# A nanobody against the phosphocarrier protein HPr

The target was the phosphocarrier protein HPr from Bacteroidota: MISKDYVIYSAAGIHARPATALIKLAKTYQSVISLKKGDKTVRLNSMLNILAMATQAGDTLTVLVEGPDETEAAAAIDTFFTEQLKNL

The starting nanobody, numbered sequentially rather than by an antibody scheme, was: QVQLQESGGGLVQAGGSLRLSCAASGNTFSIFATGWYRQAPGKERELVASIINDGGTAYADSVKGRFTISRDNAKNTVYLQMNSLKPEDTAVYYCAARPLNVSTSTSRLREDKSYWGQGTQVTVSS

Modelled complex:
Amino acid sequence: MISKDYVIYSAAGIHARPATALIKLAKTYQSVISLKKGDKTVRLNSMLNILAMATQAGDTLTVLVEGPDETEAAAAIDTFFTEQLKNL
Amino acid sequence: QVQLQESGGGLVQAGGSLRLSCAASGNTFSIFATGWYRQAPGKERELVASIINDGGTAYADSVKGRFTISRDNAKNTVYLQMNSLKPEDTAVYYCAARPLNVSTSTSRLREDKSYWGQGTQVTVSS
């Protein structure tokens, strides 16, 4: 399992367009990918899961990647979050 | 703080089936993911199947459709059902449990700490 924390700076959090793109990216990998904020952990496989996180500016999200291709999946997700943090 | 015990290994003919068990004890609430790894002589250890807390599963391509990972939460036990076994499945099989970690670093990818069982031998004869 590979994990990384991301601090969200945007007041809007993760909105629908970036969330849709992130879900599509995650589906290209064999690994199961989860988002964690505080005590909440959800799968990165639906818009409802991302919206249920209720992300705000200053929040820290943990991305969790578990599977046979976790190294490749985690690197791709890291690139996506780094670009989205610039636009968020 | 977590102890893992594998069981269910043995000798089986090609085309046969085995079920491995990984019983967890100790601080089992901290476990987020449990995986089955295998290591054949002279080869690197490889992940064959994983299961996470919500029941999500991942499989290596080499075992898809033949192996099934499952969990019994009441027994704190993870199973690996291995069907249509081949000689190339011969290895020591290890279970590993991965806790949730809270990282203080936002600039790095990191591997989470794992707890390992002692392993169980699976031998598939032709």
């Amino acid at each position: 399992m590979i994990s990384k924390d991301y601090v969200i700076y945007s007041a809007a959090g993760i909105h629908a367009r970036p969330a849709t793109a992130l879900i599509k990216l995650a589906k290209t990998y064999q690994s199961v990918i989860s988002l964690k904020k505080g005590d909440k952990t959800v799968r990165l496989n639906s818009m409802l899961n991302i919206l249920a996180m209720a992300t705000q500016a200053g929040d820290t999200l943990t991305v969790l990647v578990e599977g046979p291709d976790e190294t490749e999946a985690a690197a791709a997700i890291d690139t996506f979050f780094t670009e989205q943090l610039k636009n968020l | 703080q977590v102890q893992l015990q594998e069981s269910g290994g043995g000798l089986v003919q090609a085309g046969g089936s085995l079920r491995l068990s990984c019983a967890a004890s100790g601080n089992t609430f901290s476990i987020f993911a449990t995986g089955w790894y295998r290591q054949a002589p002279g080869k690197e250890r490889e992940l064959v199947a994983s299961i996470i807390n919500d029941g999500g599963t991942a499989y290596a391509d080499s075992v898809k459709g033949r192996f099934t990972i499952s969990r019994d939460n009441a027994k704190n036990t993870v199973y690996l059902q291995m069907n249509s076994l081949k000689p190339e499945d011969t290895a020591v099989y290890y279970c590993a449990a991965r806790p949730l970690n809270v990282s203080t670093s936002t600039s790095r990818l990191r591997e989470d700490k794992s707890y390992w069982g002692q392993g169980t031998q699976v031998t598939v004869s032709s």

Every structure and every effect on binding described here was predicted by computation, not measured.

## CDR1 and CDR2 against the target's strands

The first step combined F32L, T57I and S107W, and the variant was far inferior by the score to the template, meaning the best design so far. The binder's Phe32, in CDR1, had rested against the target's Met1, Thr41 and Leu64. Its Thr57 (CDR2) and Ser107 (CDR3) had only grazed the target's Val32 and Lys4, respectively. The variant could not be placed reliably on HPr. Losing the aromatic ring or adding a bulky tryptophan might have been responsible, but the mutations could not be separated.

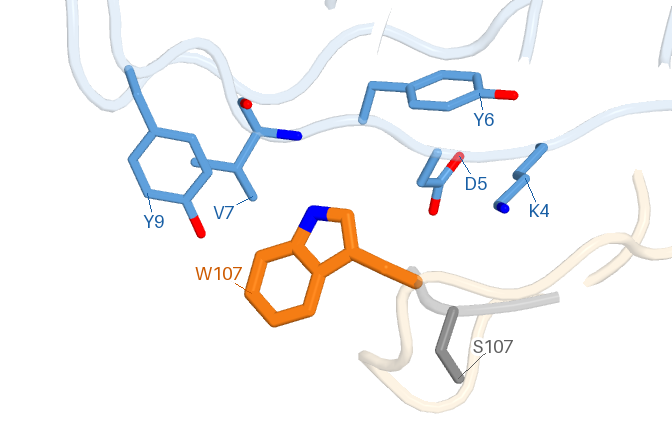
S107W near the target's Lys4, Asp5, Tyr6, Val7 and Tyr9, with the old side chain in gray, the new one in orange and target residues in blue. In every panel, a dashed line is a polar contact in that particular model; some don't hold up in repeat predictions, and the text doesn't count them.

I52L, in CDR2, was predicted to diminish binding sharply. The binder's Ile52 had lain against the target's Val32 and Glu66, and with leucine there the model gave no trustworthy arrangement of the complex. The two side chains are equal in size and similarly hydrophobic, but isoleucine branches one carbon closer to the backbone. This site therefore seemed to select for shape, and isoleucine stayed.

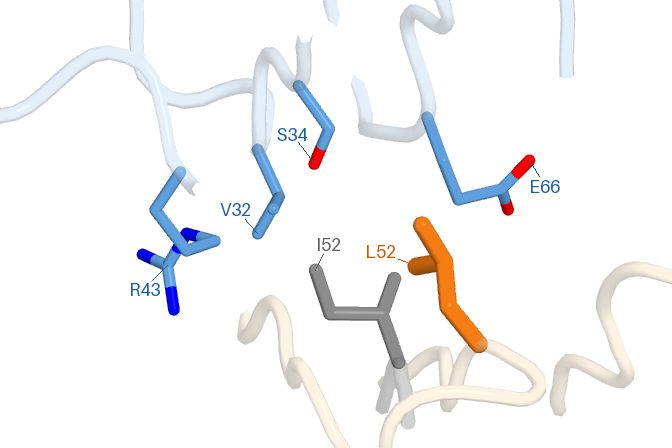
I52L beside the target's Val32, Ser34, Arg43 and Glu66.

## CDR3 along the target's first strand

T104D was predicted to be harmless, though with no gain it was not kept. The binder's Thr104 had only brushed the target's Asp5, and aspartate did the same. Two neighboring carboxylates can repel each other, so the tolerance suggested that this side chain had room to face the solvent.

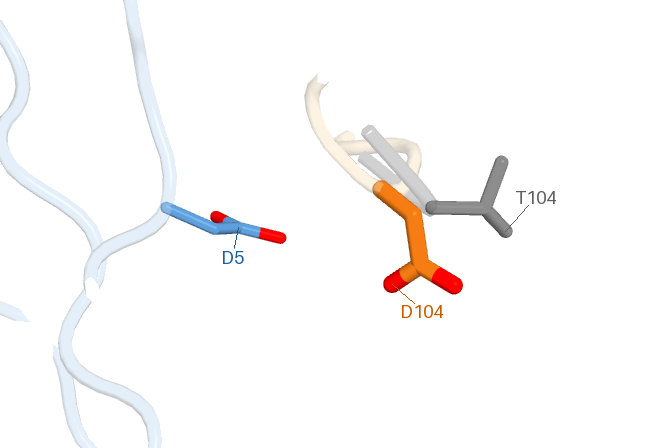
T104D with the target's Asp5.

The next step brought together A33P, T106E and R108Y, giving what was expected to be a much weaker binder. In the template, Ala33 of CDR1 sat against the target's Glu66. In CDR3, Thr106 lightly touched the target's Asp5 and Val7, and Arg108 its Lys4. The variant's position on HPr was too uncertain to read contacts from. Proline could have distorted CDR1, or glutamate could have been repelled by Asp5, but neither was tested alone.

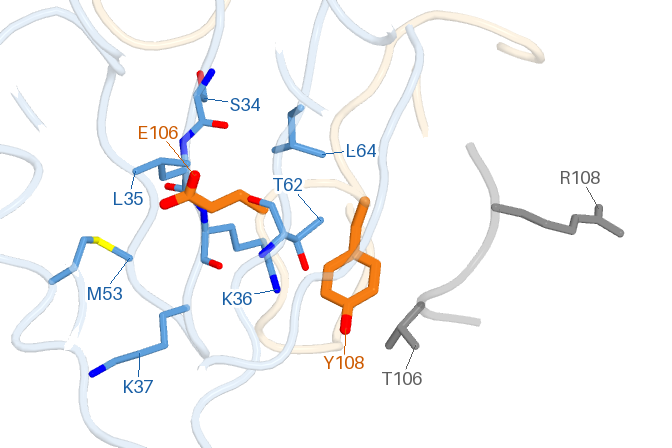
R108Y and T106E, with the variant laid onto the earlier design's pose and the target's Ser34, Leu35, Lys36, Lys37, Met53, Thr62 and Leu64 drawn.

S103G was expected neither to help nor to hurt, and was left out. The binder's Ser103 had formed a backbone hydrogen bond to the target's Asp5, whereas glycine made only a glancing contact. The binder's Phe32 also slipped away from the target's Thr41. Apparently neither interaction was essential in this design.

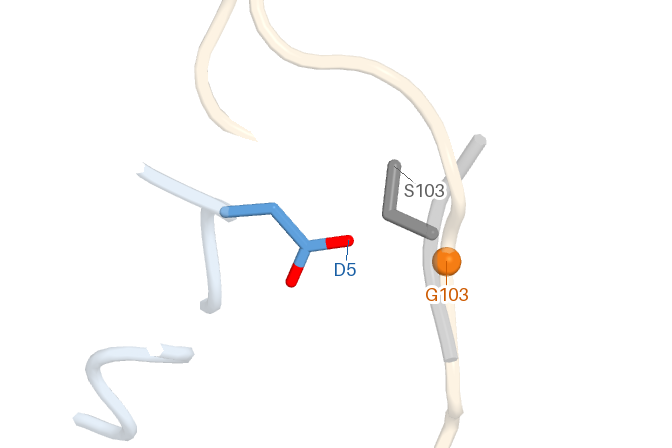
S103G next to the target's Asp5.

With S30N, N101D and S107T together, the design was about level with the template by the score and did not replace it. Binder positions 30 (CDR1) and 101 (CDR3) made no lasting contact with HPr before or after. Thr107 settled against the target's Lys4, which serine had merely skimmed. Meanwhile the binder's Phe32 lost the target's Thr41, and its Asp112 stopped resting against the target's Met1, so gains and losses may have cancelled.

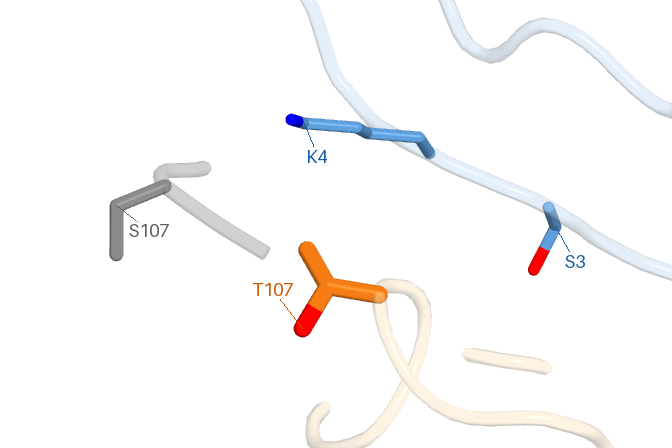
S107T near the target's Ser3 and Lys4, with the old binder laid onto the new pose.

S107T on its own was predicted to boost binding, and this variant became the template. Here threonine touched the target's Lys4 as lightly as serine had, and the differences lay nearby. The binder's Thr104 gained a hydrogen bond to the target's Asp5, and its Ser105 paired with Asp5 backbone to backbone, although Phe32 again left the target's Thr41. Threonine favors an extended main chain, so it may have helped this stretch of CDR3 line up with the target's strand.

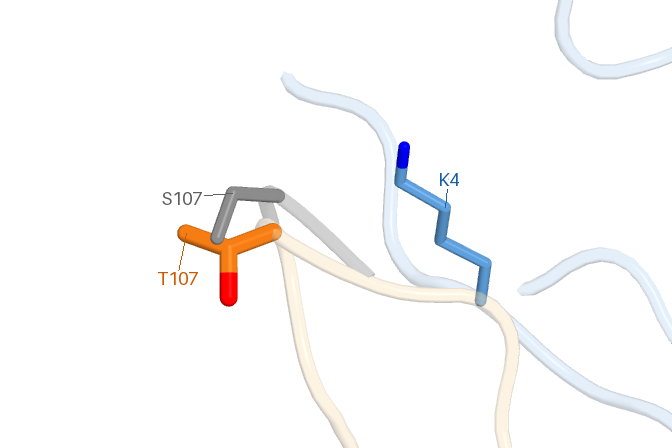
S107T beside the target's Lys4.

## The target's N-terminus and the neighboring helix

The charge reversal E111R, in CDR3, was predicted to be helpful and was carried forward. The binder's Glu111 had made only faint contact with the target's Met1 and Ile2. Arginine lay against Ile2 and reached a target helix, forming a salt bridge with Glu70 and a hydrogen bond to Thr71. The binder's Phe32 also regained the target's Thr41. Arginine probably suited the site because its aliphatic stem could cover a hydrophobic residue while its positive tip met an acidic one.

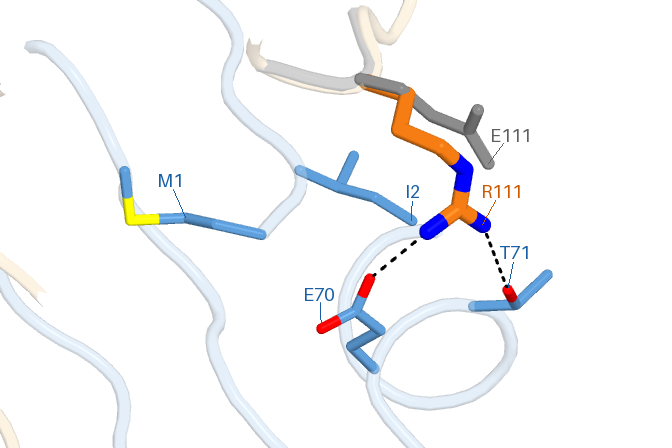
E111R among the target's Met1, Ile2, Glu70 and Thr71.

A33V, S105G and D112Y, made together, were expected to hurt badly. All three binder positions had been engaged: Ala33 with the target's Glu66, Ser105 with the backbone of Asp5, and Asp112 with Ser3 through a hydrogen bond and with Met1 through packing and a backbone hydrogen bond. No dependable complex emerged for the variant. The larger valine or tyrosine may have crowded the interface, or glycine may have loosened the strand pairing. The template was retained.

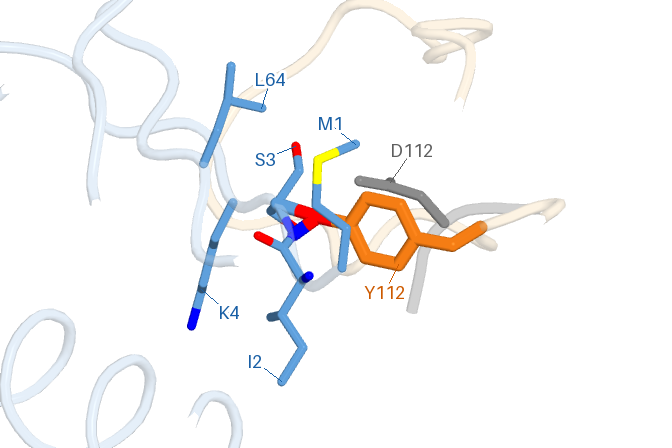
D112Y with the target's Met1, Ile2, Ser3, Lys4 and Leu64.

The following step joined T57A, V102A and D112I in a design that was superior by the score, and all three entered the template. The binder's Ala57 grazed the target's Val32 as threonine had, and position 102 in CDR3 stayed clear of HPr. Ile112 preserved the backbone hydrogen bond and packing with the target's Met1, and exchanged the hydrogen bond to Ser3 for close contact with that residue. A nonpolar side chain beside methionine plausibly avoided the cost of partly burying a charge, although the gain could be credited only to the three mutations jointly.

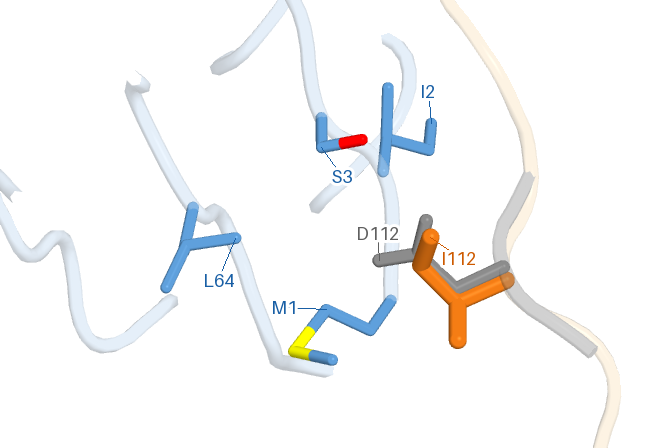
D112I against the target's Met1, Ile2, Ser3 and Leu64.

## The patch around the target's Met1, Thr41 and Leu64

F32N was predicted to be very harmful and was discarded. The binder's phenylalanine had spanned the target's Met1, Thr41 and Leu64, but asparagine held on to Met1 alone. A small, polar amide presumably could not cover this largely nonpolar surface. Earlier designs had lost the Thr41 contact without an overall penalty, which pointed to Leu64, or the ring's bulk as a whole, as the more important loss.

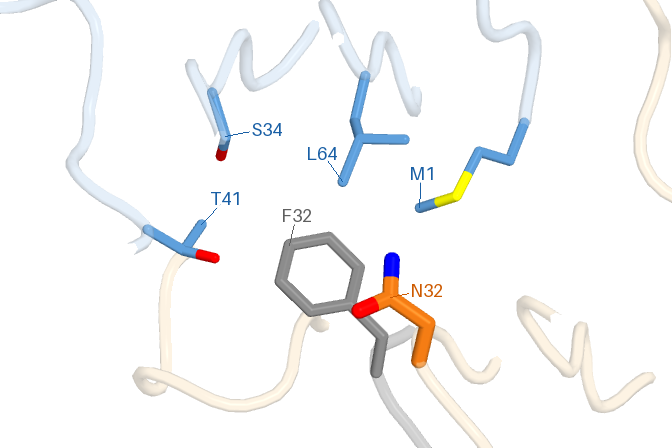
F32N facing the target's Met1, Ser34, Thr41 and Leu64.

## The loops around the contact surface

S114A, late in CDR3, was predicted to leave binding about the same and was not adopted. Neither serine nor alanine had a persistent contact with HPr. The salt bridge from the binder's Arg98 to the target's Glu66 disappeared in this model, evidently at little net cost.

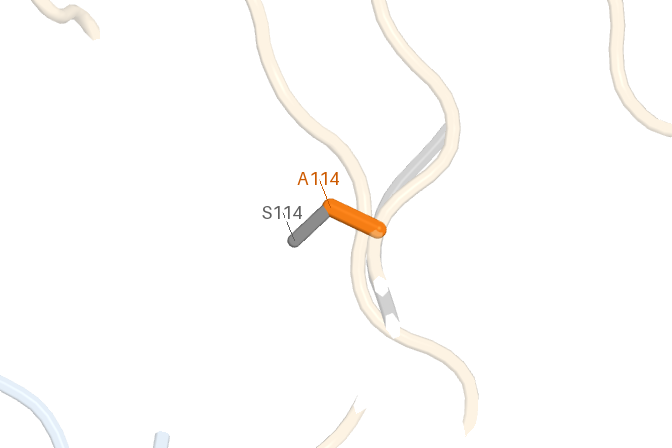
S114A, with no target residue close enough to be drawn.

The N101I variant was expected to be a weaker binder than the template. Binder position 101 stayed off the target with either side chain, so the contacts did not explain the decline. Asparagine was retained.

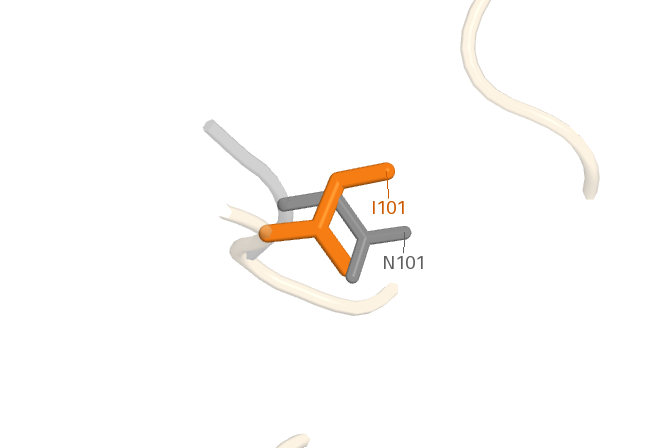
N101I, with no target residue near enough to appear.

K113E was predicted to be neutral and was not carried forward. This CDR3 position engaged HPr neither as lysine nor as glutamate. Reversing a charge probably mattered little here because, unlike at binder position 111, no target partner was within reach.

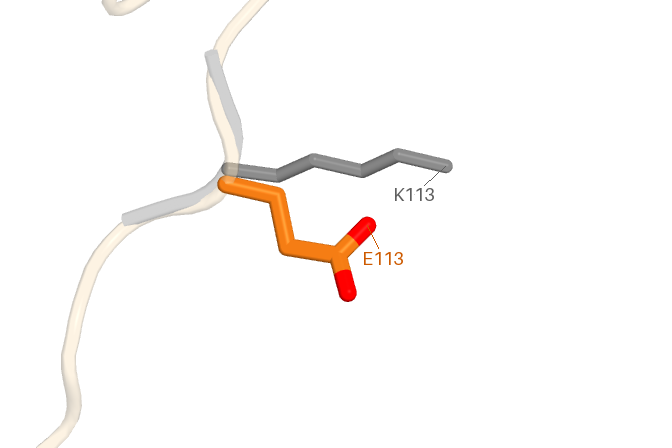
K113E, too far from the target for any of its residues to be drawn.

S30D likewise left the score essentially unchanged, and the template kept its serine. The binder's position 30 made no stable contact with HPr in either form, consistent with an exposed part of CDR1 that accepted small polar residues.

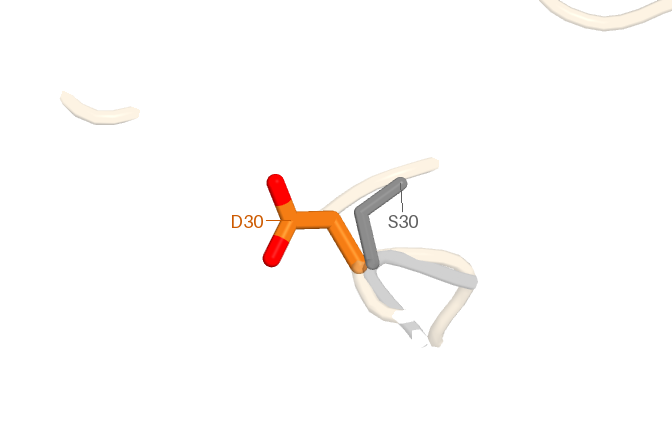
S30D, with no target residue in drawing range.

## The CDR2 flank and the middle of CDR3

A58F, L100I and I112V together were predicted to diminish binding, and none was kept. In CDR2, Ala58 had lightly touched the target's Gln30, Ser31, Val32, Glu66, Gly67 and Pro68. Phenylalanine pressed on Pro68, while the binder's framework residue Leu47 lost the target's Gly67 and Pro68, and its Ser50 no longer lay against Glu66. The ring may have wedged this flank apart.

In CDR3, Ile100 kept the target's Lys36 but lost Leu64, and Val112 kept its interactions with the target's Met1 but lost Ser3. Packing had thinned in several places, so no single mutation could be blamed.

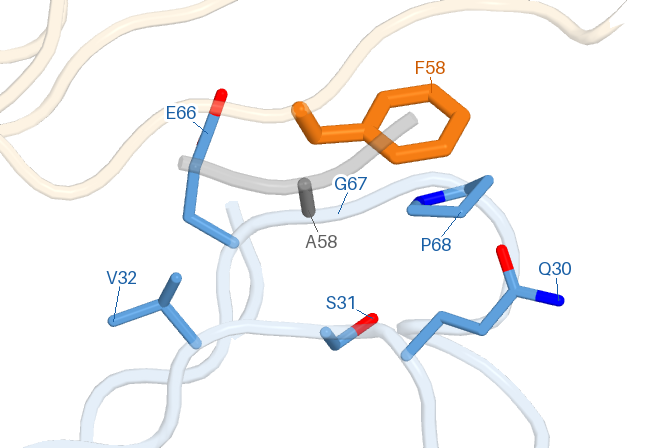
A58F beside the target's Gln30, Ser31, Val32, Glu66, Gly67 and Pro68.

The combination of S30D, N101I and K113E was predicted to be harmless but no improvement, so the template stood. The binder's Asp30 and Glu113 remained away from HPr, but this time Ile101 reached the target's Leu64, as the binder's Leu100 lost it. Backbone hydrogen bonds also appeared from the binder's Ala102 to the target's Lys36 and from Thr104 to Asp5. This rearrangement may have offset the penalty of N101I alone, although it was unclear how the other two mutations brought it about.

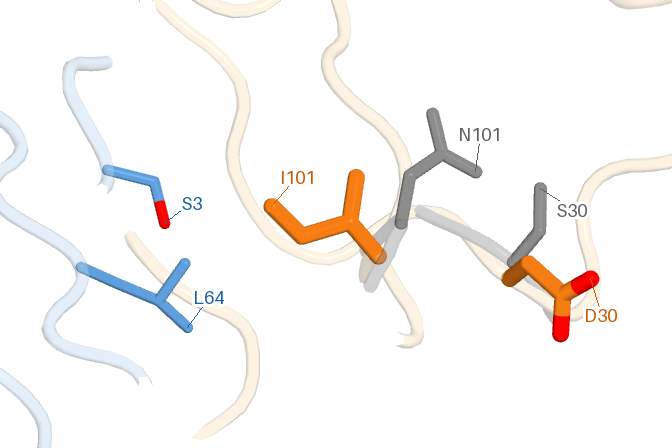
N101I and S30D, with the target's Ser3 and Leu64.

R108P was inferior by the score and was rejected. The binder's Arg108 had brushed the target's Ser3 and Lys4, and proline brushed only Lys4. So small a change in contact hardly accounted for the result. Proline restricts the backbone and has no amide hydrogen, which may have disturbed CDR3 between the segments paired with the target's first strand.

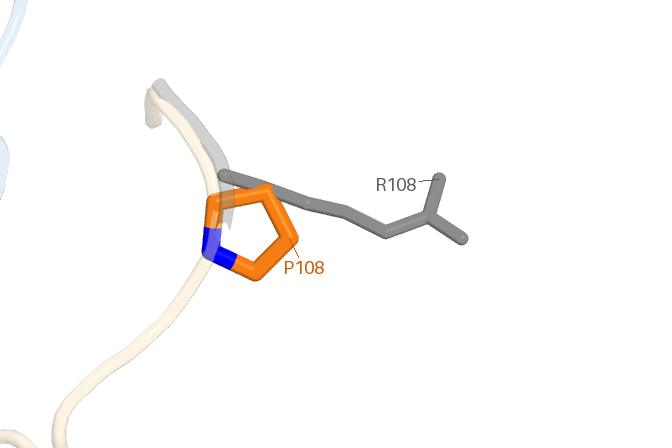
R108P, with no target residue close enough to be shown.

## The interface as a whole

The best design carried T57A, V102A, S107T, E111R and D112I. It was far superior to the starting nanobody by the score, and its interface was predicted with confidence.

Its sequence was: QVQLQESGGGLVQAGGSLRLSCAASGNTFSIFATGWYRQAPGKERELVASIINDGGAAYADSVKGRFTISRDNAKNTVYLQMNSLKPEDTAVYYCAARPLNASTSTTRLRRIKSYWGQGTQVTVSS

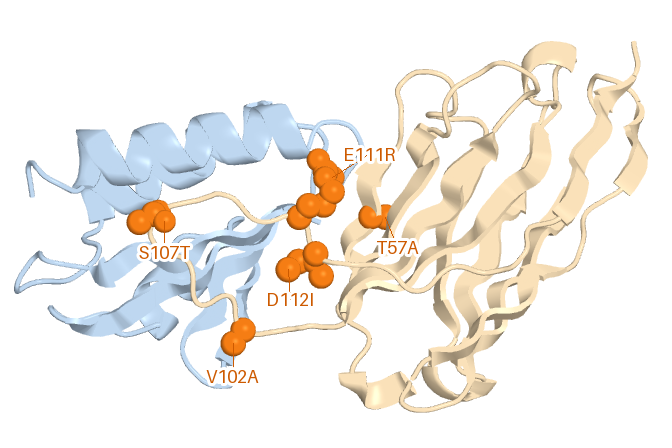
The whole final complex, with the target in pale blue, the binder in pale orange and the side chains that differ from the start as orange spheres.

The predictions favored a binder whose CDR3 followed the target's first strand, with backbone hydrogen bonds from Ser105 to Asp5, Arg110 to Ser3 and Ile112 to Met1. They favored threonine at binder position 107 and a long, positive side chain at 111 to reach the target's Ile2, Glu70 and Thr71. Isoleucine fitted at 112, though its benefit was never isolated, and the binder's Leu109 added nonpolar contact with the target's Ile2, Lys4 and Ala74.

Across the target's other strands, the models preferred a large aromatic residue at binder position 32, over Met1, Thr41 and Leu64, and isoleucine at 52, against Val32 and Glu66. The binder's Ala33, Ser50 and Arg98 surrounded the target's Glu66. Further contacts, retained but not tested singly, joined the binder's Asp54 to Arg43, Leu100 to Lys36 and Leu64, Leu47 to Gly67 and Pro68, and Lys64 to Gln30.

The clearest changes to avoid, by these predictions, were a small polar residue at binder position 32, leucine at 52, proline at 108 and isoleucine alone at 101. Larger residues at 33 and 58 were suspect only as parts of combinations. The substitutions tried at 30, 103, 104, 113 and 114 were predicted to be tolerated but offered no gain.